# Tuning a nanobody against FlbT

The target is the flagellar biosynthesis repressor FlbT from Hyphomicrobiales: MNISLRRGEKLYLNGAVLRVDRKVCIELLNDVTFLLENHVMQAQDATTPLRQLYFVIQLMLMSPNDAASSMEMCRSMLVSLNEAFTDPRVIKGLALVTKHIDDKRMFDALKAVRTLYSYEQEIMNPSPAQNNGRAA

The starting nanobody, numbered sequentially along its chain, is: QVQLVETGGGLVQAGGSLRLSCATSGFISNKNYAGWYRQAPGKERELVASIFGRGDTFYADSVKGRFTISRDNAKNTISLEMNSLKPDDTAVYYCNIYDLRTGRRSNWGQGTQVTVSS

Predicted complex (target, then binder):
Amino acid sequence: MNISLRRGEKLYLNGAVLRVDRKVCIELLNDVTFLLENHVMQAQDATTPLRQLYFVIQLMLMSPNDAASSMEMCRSMLVSLNEAFTDPRVIKGLALVTKHIDDKRMFDALKAVRTLYSYEQEIMNPSPAQNNGRAA
Amino acid sequence: QVQLVETGGGLVQAGGSLRLSCATSGFISNKNYAGWYRQAPGKERELVASIFGRGDTFYADSVKGRFTISRDNAKNTISLEMNSLKPDDTAVYYCNIYDLRTGRRSNWGQGTQVTVSS
């Protein structure tokens, strides 16, 4: 896998934090867990339940020493989200996120959460056509 | 639609405290995503704090440790306790509630003005 980094951009790799002083291309020769700076959710952008779940999961990658407390928070949020959402696409996606968390595959968990953002947006900002059939 | 009334704003000196309250015409439950938002003149409305599920909370970095969101399902209210207020907290504060099951949300209320003097 090839990673392109701009001058000053950070890479989070297996608990290390790297910063490059110029544009570089790095080839990862095996499967490793990493997080690119441009995939980091900023707290100011964590404005929905699923974006907040993403933020908590990414803390386990960015701050491995705090992983136990971040895991506890993540588990609590997953319970609450499964109780709050009823959309089958979201529920199925949350089950996949839970599986990735159980398998310690945090990057895959983050990817799975991102796939749910469009469904969340539909739920929280329904179109006029969807509203015509909704329960009161 | 669910209607909201925000109260508790006012003028306070830096370092002071206020407690905002949001009364709703509908009921509140663990299936709601509820939040306090603020908008300063010329800026976009931003999330300040949220609460959902069994009491899972989230805070903007700028208010973490100073503000506390709470929910009282029996009284259909959402509150924001604001401590150690700073001039940068000056804004109109709004609450909003989403039912994540149905997509039904409250209308935005008129908000409550918070002004923090230096």
């Amino acid at each position: 896998m090839n990673i392109s980094l701009r001058r000053g951009e950070k890479l989070y790799l297996n608990g290390a934090v790297l910063r490059v002083d110029r544009k570089v291309c790095i080839e990862l020769l095996n499967d490793v867990t990493f997080l690119l700076e441009n995939h980091v959710m900023q707290a100011q952008d964590a404005t929905t339940p699923l974006r907040q779940l993403y933020f908590v999961i990414q803390l386990m990658l960015m701050s491995p020493n705090d992983a136990a407390s971040s895991m506890e928070m993540c588990r609590s949020m997953l319970v609450s989200l499964n109780e709050a959402f009823t959309d089958p696409r979201v529920i199925k996606g949350l089950a996949l996120v839970t599986k990735h968390i159980d398998d310690k595959r945090m990057f895959d968990a983050l990817k799975a959460v991102r796939t749910l953002y469009s469904y969340e947006q539909e739920i929280m900002n329904p179109s006029p056509a969807q509203n015509n059939g909704r329960a009161a | 639609q669910v209607q909201l009334v925000e109260t508790g704003g006012g003028l306070v000196q830096a370092g002071g405290s206020l407690r905002l309250s949001c009364a709703t015409s509908g009921f509140i439950s663990n299936k709601n995503y509820a939040g306090w938002y603020r908008q300063a003149p010329g800026k976009e409305r931003e999330l300040v704090a949220s609460i959902f599920g069994r009491g899972d909370t989230f805070y903007a970095d700028s208010v973490k440790g100073r503000f506390t969101i709470s929910r009282d399902n029996a009284k259909n209210t959402i509150s924001l306790e604001m401590n150690s207020l700073k001039p940068d907290d000056t804004a109109v504060y709004y609450c909003n509630i989403y039912d994540l099951r149905t997509g039904r949300r409250s209308n935005w209320g008129q908000g409550t003005q918070v002004t923090v003097s230096s």

Every structure and outcome here is a computed prediction, and none has been checked in the lab.

## 1. What does R54G do in CDR2?

Computed binding goes down. The nanobody's R54 forms a salt bridge with the target's E83, and its backbone hydrogen-bonds to S80 on the same helix. Glycine loses both and only grazes S80. The missing charge pair is a likely cause, and the starting sequence remains the working design.

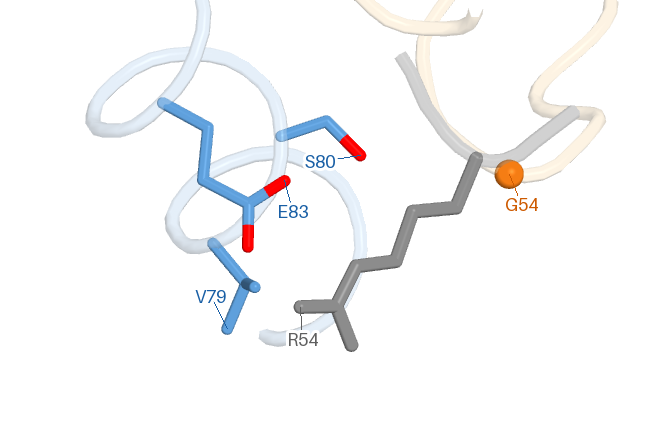
R54G near the target's V79, S80 and E83, with the old side chain gray, the new one orange and target residues blue. These views use one predicted model apiece and draw its polar contacts as dashes; the text follows the consensus of the predictions, so the two can differ.

## 2. How does S50D fare in the same loop?

It lowers computed binding and is dropped. Serine and aspartate both hydrogen-bond to the target's Q52. Elsewhere, the nanobody's D56 and D61 gain packing against FlbT's S76 and A43, while its R101 loses a backbone hydrogen bond to T86. The contacts give no clear explanation, though a charge may be costly where a small neutral group sat.

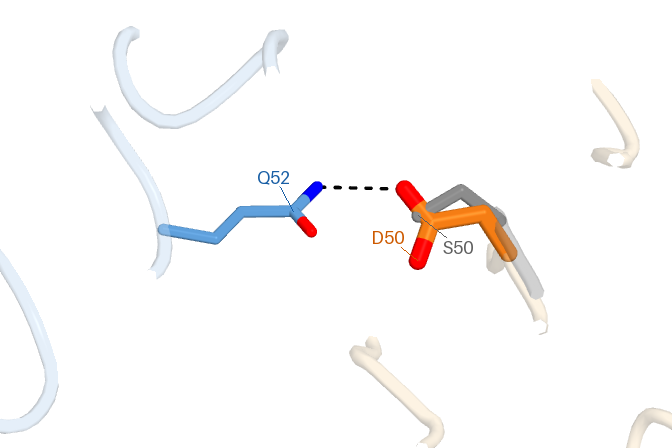
S50D beside the target's Q52.

## 3. What happens with D56L?

Computed binding stays about level, so the working design is unchanged. In CDR2, D56 hydrogen-bonds to the target's S76 and S80 and rests against M77. Leucine cannot make those bonds, but it packs against S76 and M77. This helical surface seems to accept either polar or hydrophobic contact.

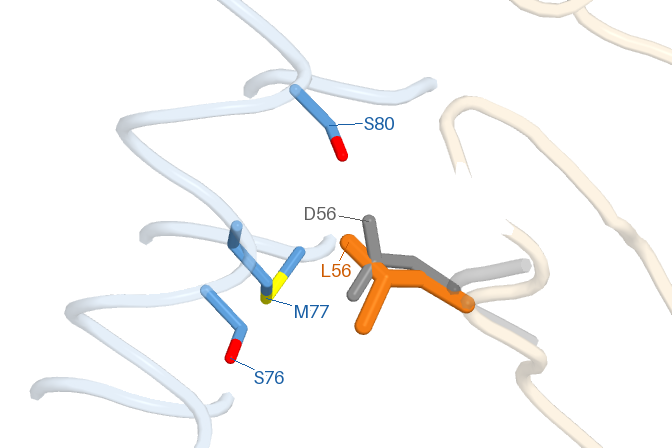
D56L with the target's S76, M77 and S80.

## 4. Where does F58N take the design?

Computed binding goes down sharply, and the substitution is discarded. The ring of F58, in CDR2, lies across the target's A43, A46, Q52 and F55. With asparagine there, the nanobody can no longer be placed reliably on FlbT. A small polar amide is probably a poor cover for this largely hydrophobic patch.

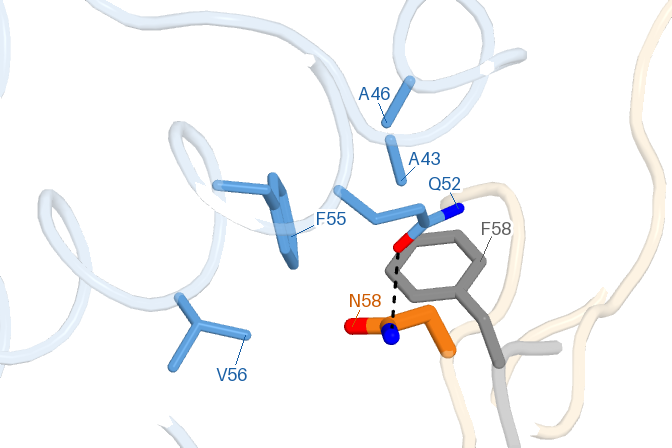
F58N with the target's A43, A46, Q52, F55 and V56.

## 5. What comes of pairing R54S with R104W?

Together they take computed binding down, and neither is kept. Serine hydrogen-bonds to the target's S80 but gives up the salt bridge to E83. Position 104, in CDR3, makes no consistent contact as either residue. The nanobody's F52 gains packing on P49, while its Y33 loses hold of T47 and T48. The lost salt bridge echoes step 1, but the two substitutions cannot be separated here.

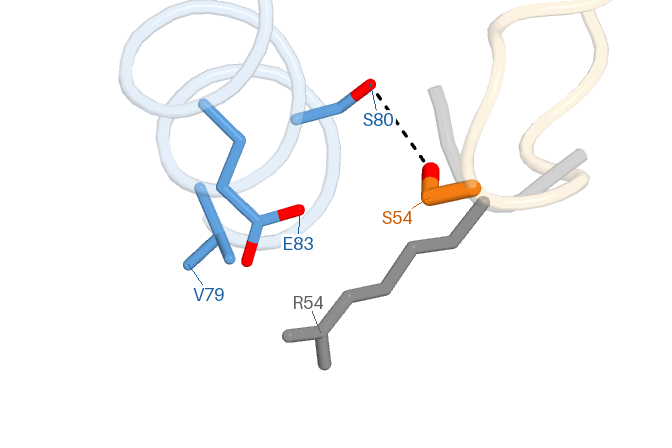
R54S near the target's V79, S80 and E83.

## 6. What is the effect of F52Y?

Computed binding falls, so phenylalanine stays. Both rings pack from CDR2 against the target's M77, S80 and L81, and the only other change is added packing between the nanobody's D56 and FlbT's S76. The contacts do not account for the drop. Tyrosine's hydroxyl may simply add bulk and polarity without finding a partner.

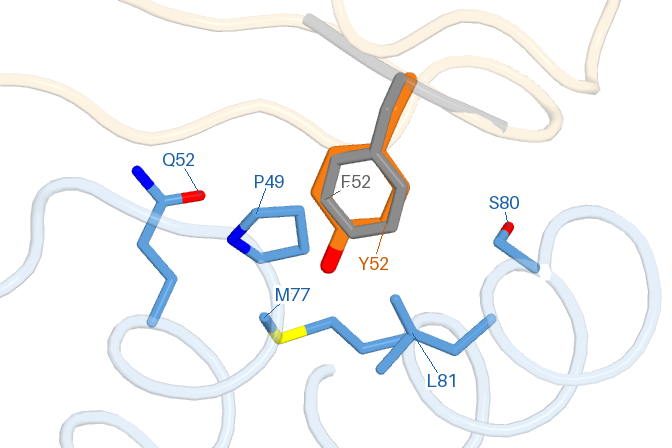
F52Y among the target's P49, Q52, M77, S80 and L81.

## 7. How do Y33W and D56N work together?

Computed binding goes up, and both enter the working design. In CDR1, Y33 hydrogen-bonds to the target's Q52 and the backbone of T47, and packs against T48, P49 and M124. Tryptophan gives up those bonds and lays its larger ring against T47, T48, P49 and M124.

N56 keeps aspartate's hydrogen bonds to FlbT's S76 and S80 and its contact with M77, without the charge. Broader packing or the removed charge could explain the gain, but neither substitution is tested alone.

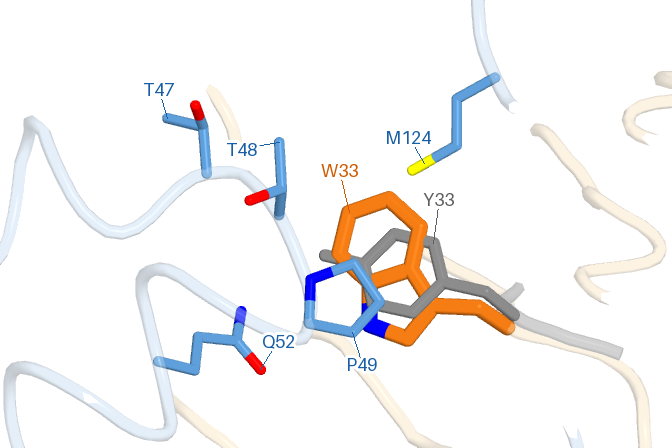
Y33W with the target's T47, T48, P49, Q52 and M124.

## 8. What about F52L with F58W?

The pair leaves computed binding roughly where it was and is not adopted. Leucine still touches the target's S80 and L81 but no longer reaches M77. Tryptophan retains A46, Q52 and F55 and loses A43. Both substitutions may be neutral, or their effects may cancel.

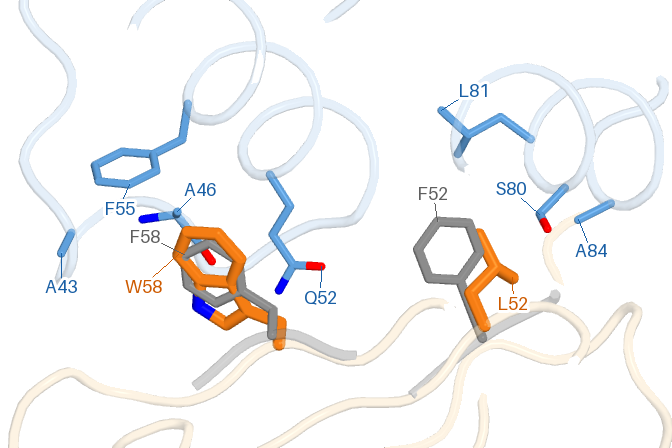
F58W and F52L with the target's A43, A46, Q52, F55, S80, L81 and A84.

## 9. What follows from K31L and R101Y?

Computed binding drops steeply, and both are set aside. In CDR1, K31 hydrogen-bonds to the backbone of the target's E83 and packs against A84, whereas leucine only packs against the two. In CDR3, R101 shares a backbone hydrogen bond with A84 in the working design and touches T86. Tyrosine keeps just the T86 contact.

Two hydrogen bonds and two positive charges thus vanish near the end of one target helix. That may explain the fall, though each substitution's share is unknown.

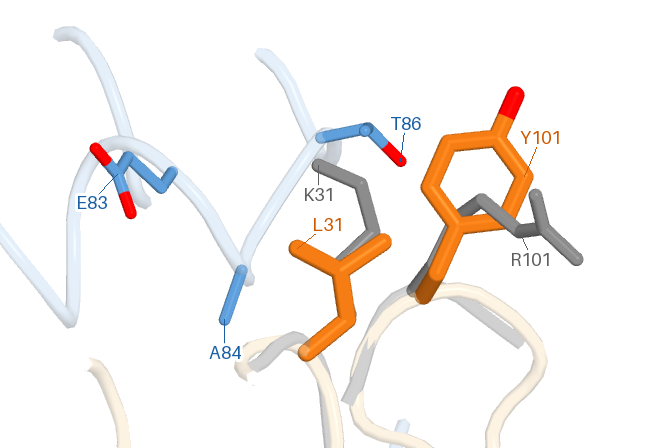
R101Y and K31L near the target's E83, A84 and T86.

## 10. What does R105P do in CDR3?

There is little change in computed binding, and arginine stays. R105 only brushes the target's M124, and proline brushes M124 and P126. The nanobody's R101 loses its backbone bond to A84 at no evident cost, which suggests that this bond alone does not explain step 9.

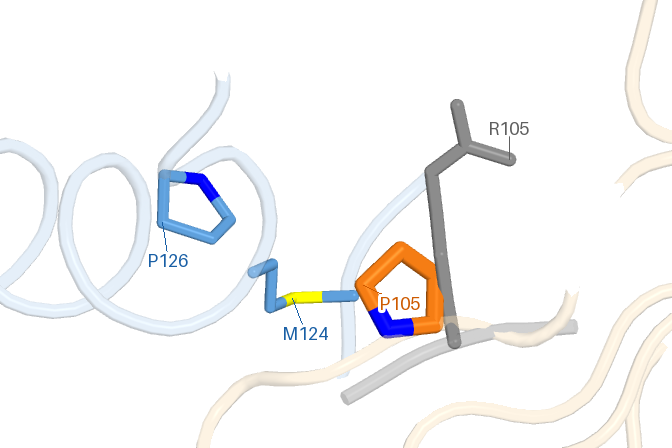
R105P beside the target's M124 and P126.

## 11. How does L100P play out?

Computed binding goes down by a wide margin, so L100 is retained. From CDR3, leucine reaches the target's P49, A84, F85 and M124, while proline touches only F85. The nanobody's W33 gains contact with Q52 but loses M124, and its K31 loses the bond to E83. Proline probably leaves a hydrophobic pocket underfilled and may also distort the loop.

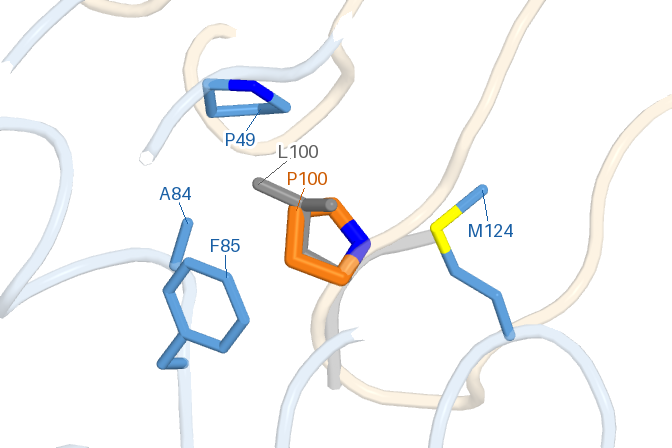
L100P among the target's P49, A84, F85 and M124.

## 12. What happens with R54T?

Down goes computed binding, and the working design keeps arginine. Threonine makes only glancing contact with the target's S76 and S80, losing the backbone bond to S80 and the salt bridge to E83. The nanobody's K31 also lets go of E83. Glycine, serine and threonine all lack arginine's reach and charge, a plausible common reason for their results.

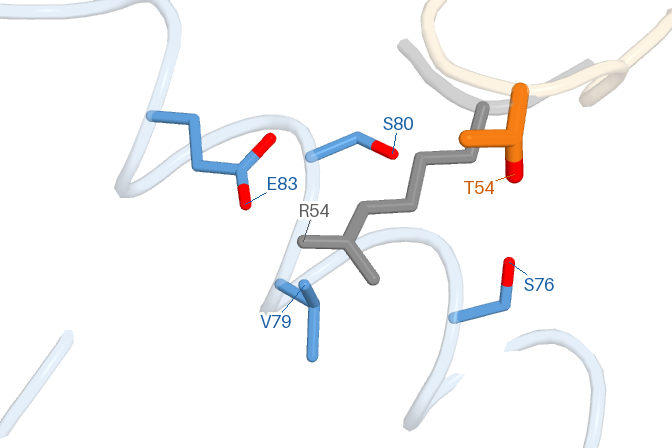
R54T near the target's S76, V79, S80 and E83.

## 13. What does F52L do by itself?

It raises computed binding and joins the working design. Leucine packs against the target's S80 and L81 and gives up M77, while the nanobody's K31 loses its bond to E83. These losses do not explain a gain, though a compact side chain may fit more comfortably than either ring. Step 8 included this same substitution, which suggests that F58W cancelled its benefit there.

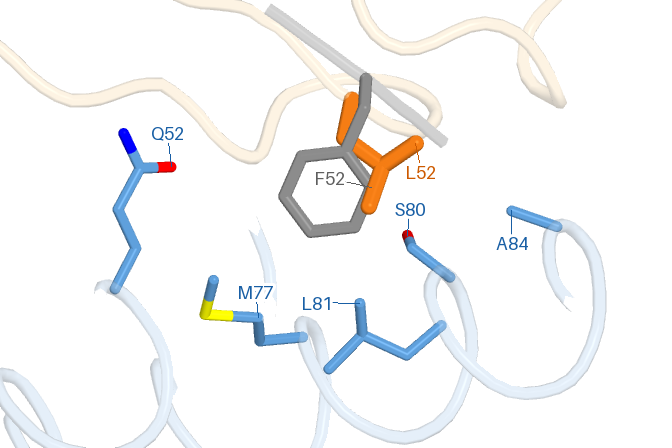
F52L with the target's Q52, M77, S80, L81 and A84.

## 14. How does the design respond to S50G?

Computed binding goes down heavily, and serine stays. Glycine removes the hydroxyl that hydrogen-bonds to the target's Q52, and the modelled complex loses any dependable arrangement. The bond may help position CDR2, or glycine may loosen the backbone. Since aspartate keeps the bond and still does worse, size and neutrality probably matter too.

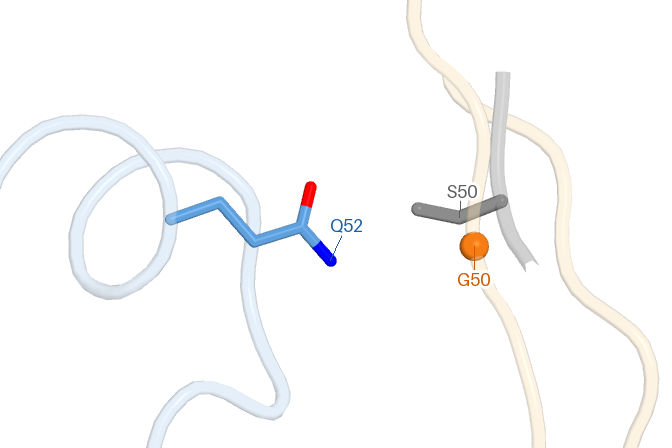
S50G beside the target's Q52.

## 15. What difference does F58V make?

Computed binding declines, and valine is not kept. Of the target's A43, A46, Q52 and F55, all covered by phenylalanine, it reaches only Q52. The penalty is milder than asparagine's, although the working design has changed since then. Hydrophobicity alone seems insufficient without a ring's breadth.

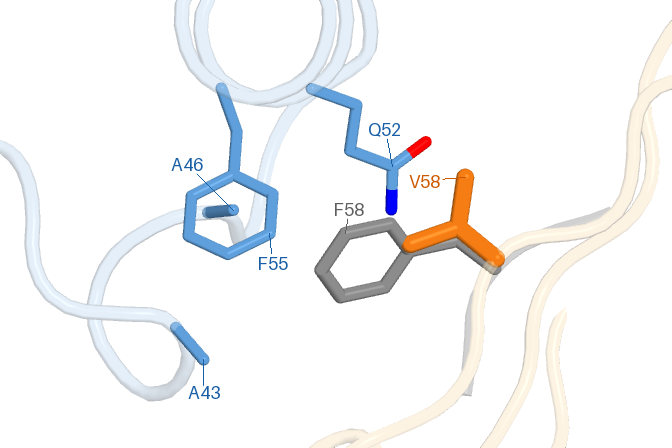
F58V with the target's A43, A46, Q52 and F55.

## 16. What do Y98L and R101D do in CDR3?

Computed binding holds about steady, and neither is carried forward. Leucine packs against the target's M124 as tyrosine does. R101 by now only touches T86, and aspartate adds a hydrogen bond to it and a backbone bond with A84. The nanobody's K31 regains E83 and A84 and its R54 packs against S80, but W33 and L100 both lose M124. The polar gains may be offset by the lost packing.

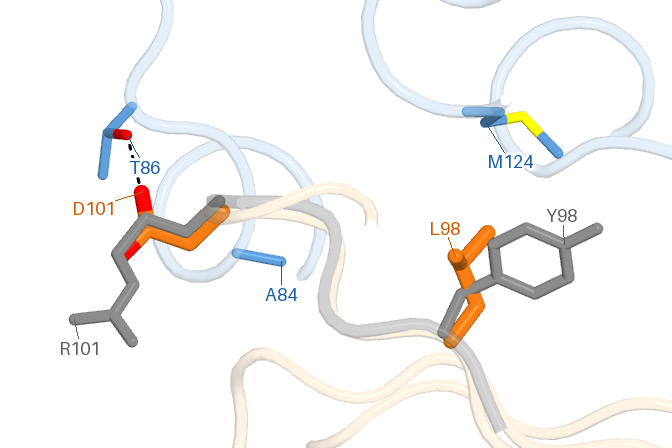
R101D and Y98L with the target's A84, T86 and M124.

## What does FlbT want from a binder?

The best design carries Y33W, F52L and D56N. Its computed binding is far above the starting nanobody's, and its interface is predicted with confidence.

Its sequence is: QVQLVETGGGLVQAGGSLRLSCATSGFISNKNWAGWYRQAPGKERELVASILGRGNTFYADSVKGRFTISRDNAKNTISLEMNSLKPDDTAVYYCNIYDLRTGRRSNWGQGTQVTVSS

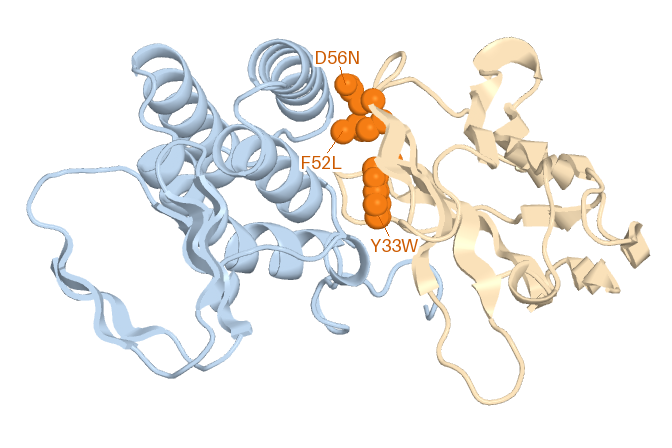
The final complex, with the target pale blue, the nanobody pale orange and side chains that differ from the start as orange spheres.

The predictions favor well-fitted hydrophobic side chains at the core of the interface. The nanobody's F58 covers FlbT's A43, A46, Q52 and F55, and its L100 sits among P49, A84, F85 and M124. W33 spreads across the target's T47 to P49 and M124, although its benefit is seen only together with N56. At nanobody position 52, leucine suits the target's S80 and L81 better than an aromatic ring.

Among polar residues, the predictions favor a small neutral serine at 50, bonded to the target's Q52. Asparagine at 56 serves FlbT's S76 and S80, though that position appears tolerant. Arginine is preferred at 54, even though its salt bridge to E83 is not a steady feature of the final model. Positions 98 and 105 seem more forgiving.

The changes to avoid, on these predictions, are small side chains at 54 or 58, glycine or aspartate at 50, tyrosine at 52, proline at 100, and K31L combined with R101Y.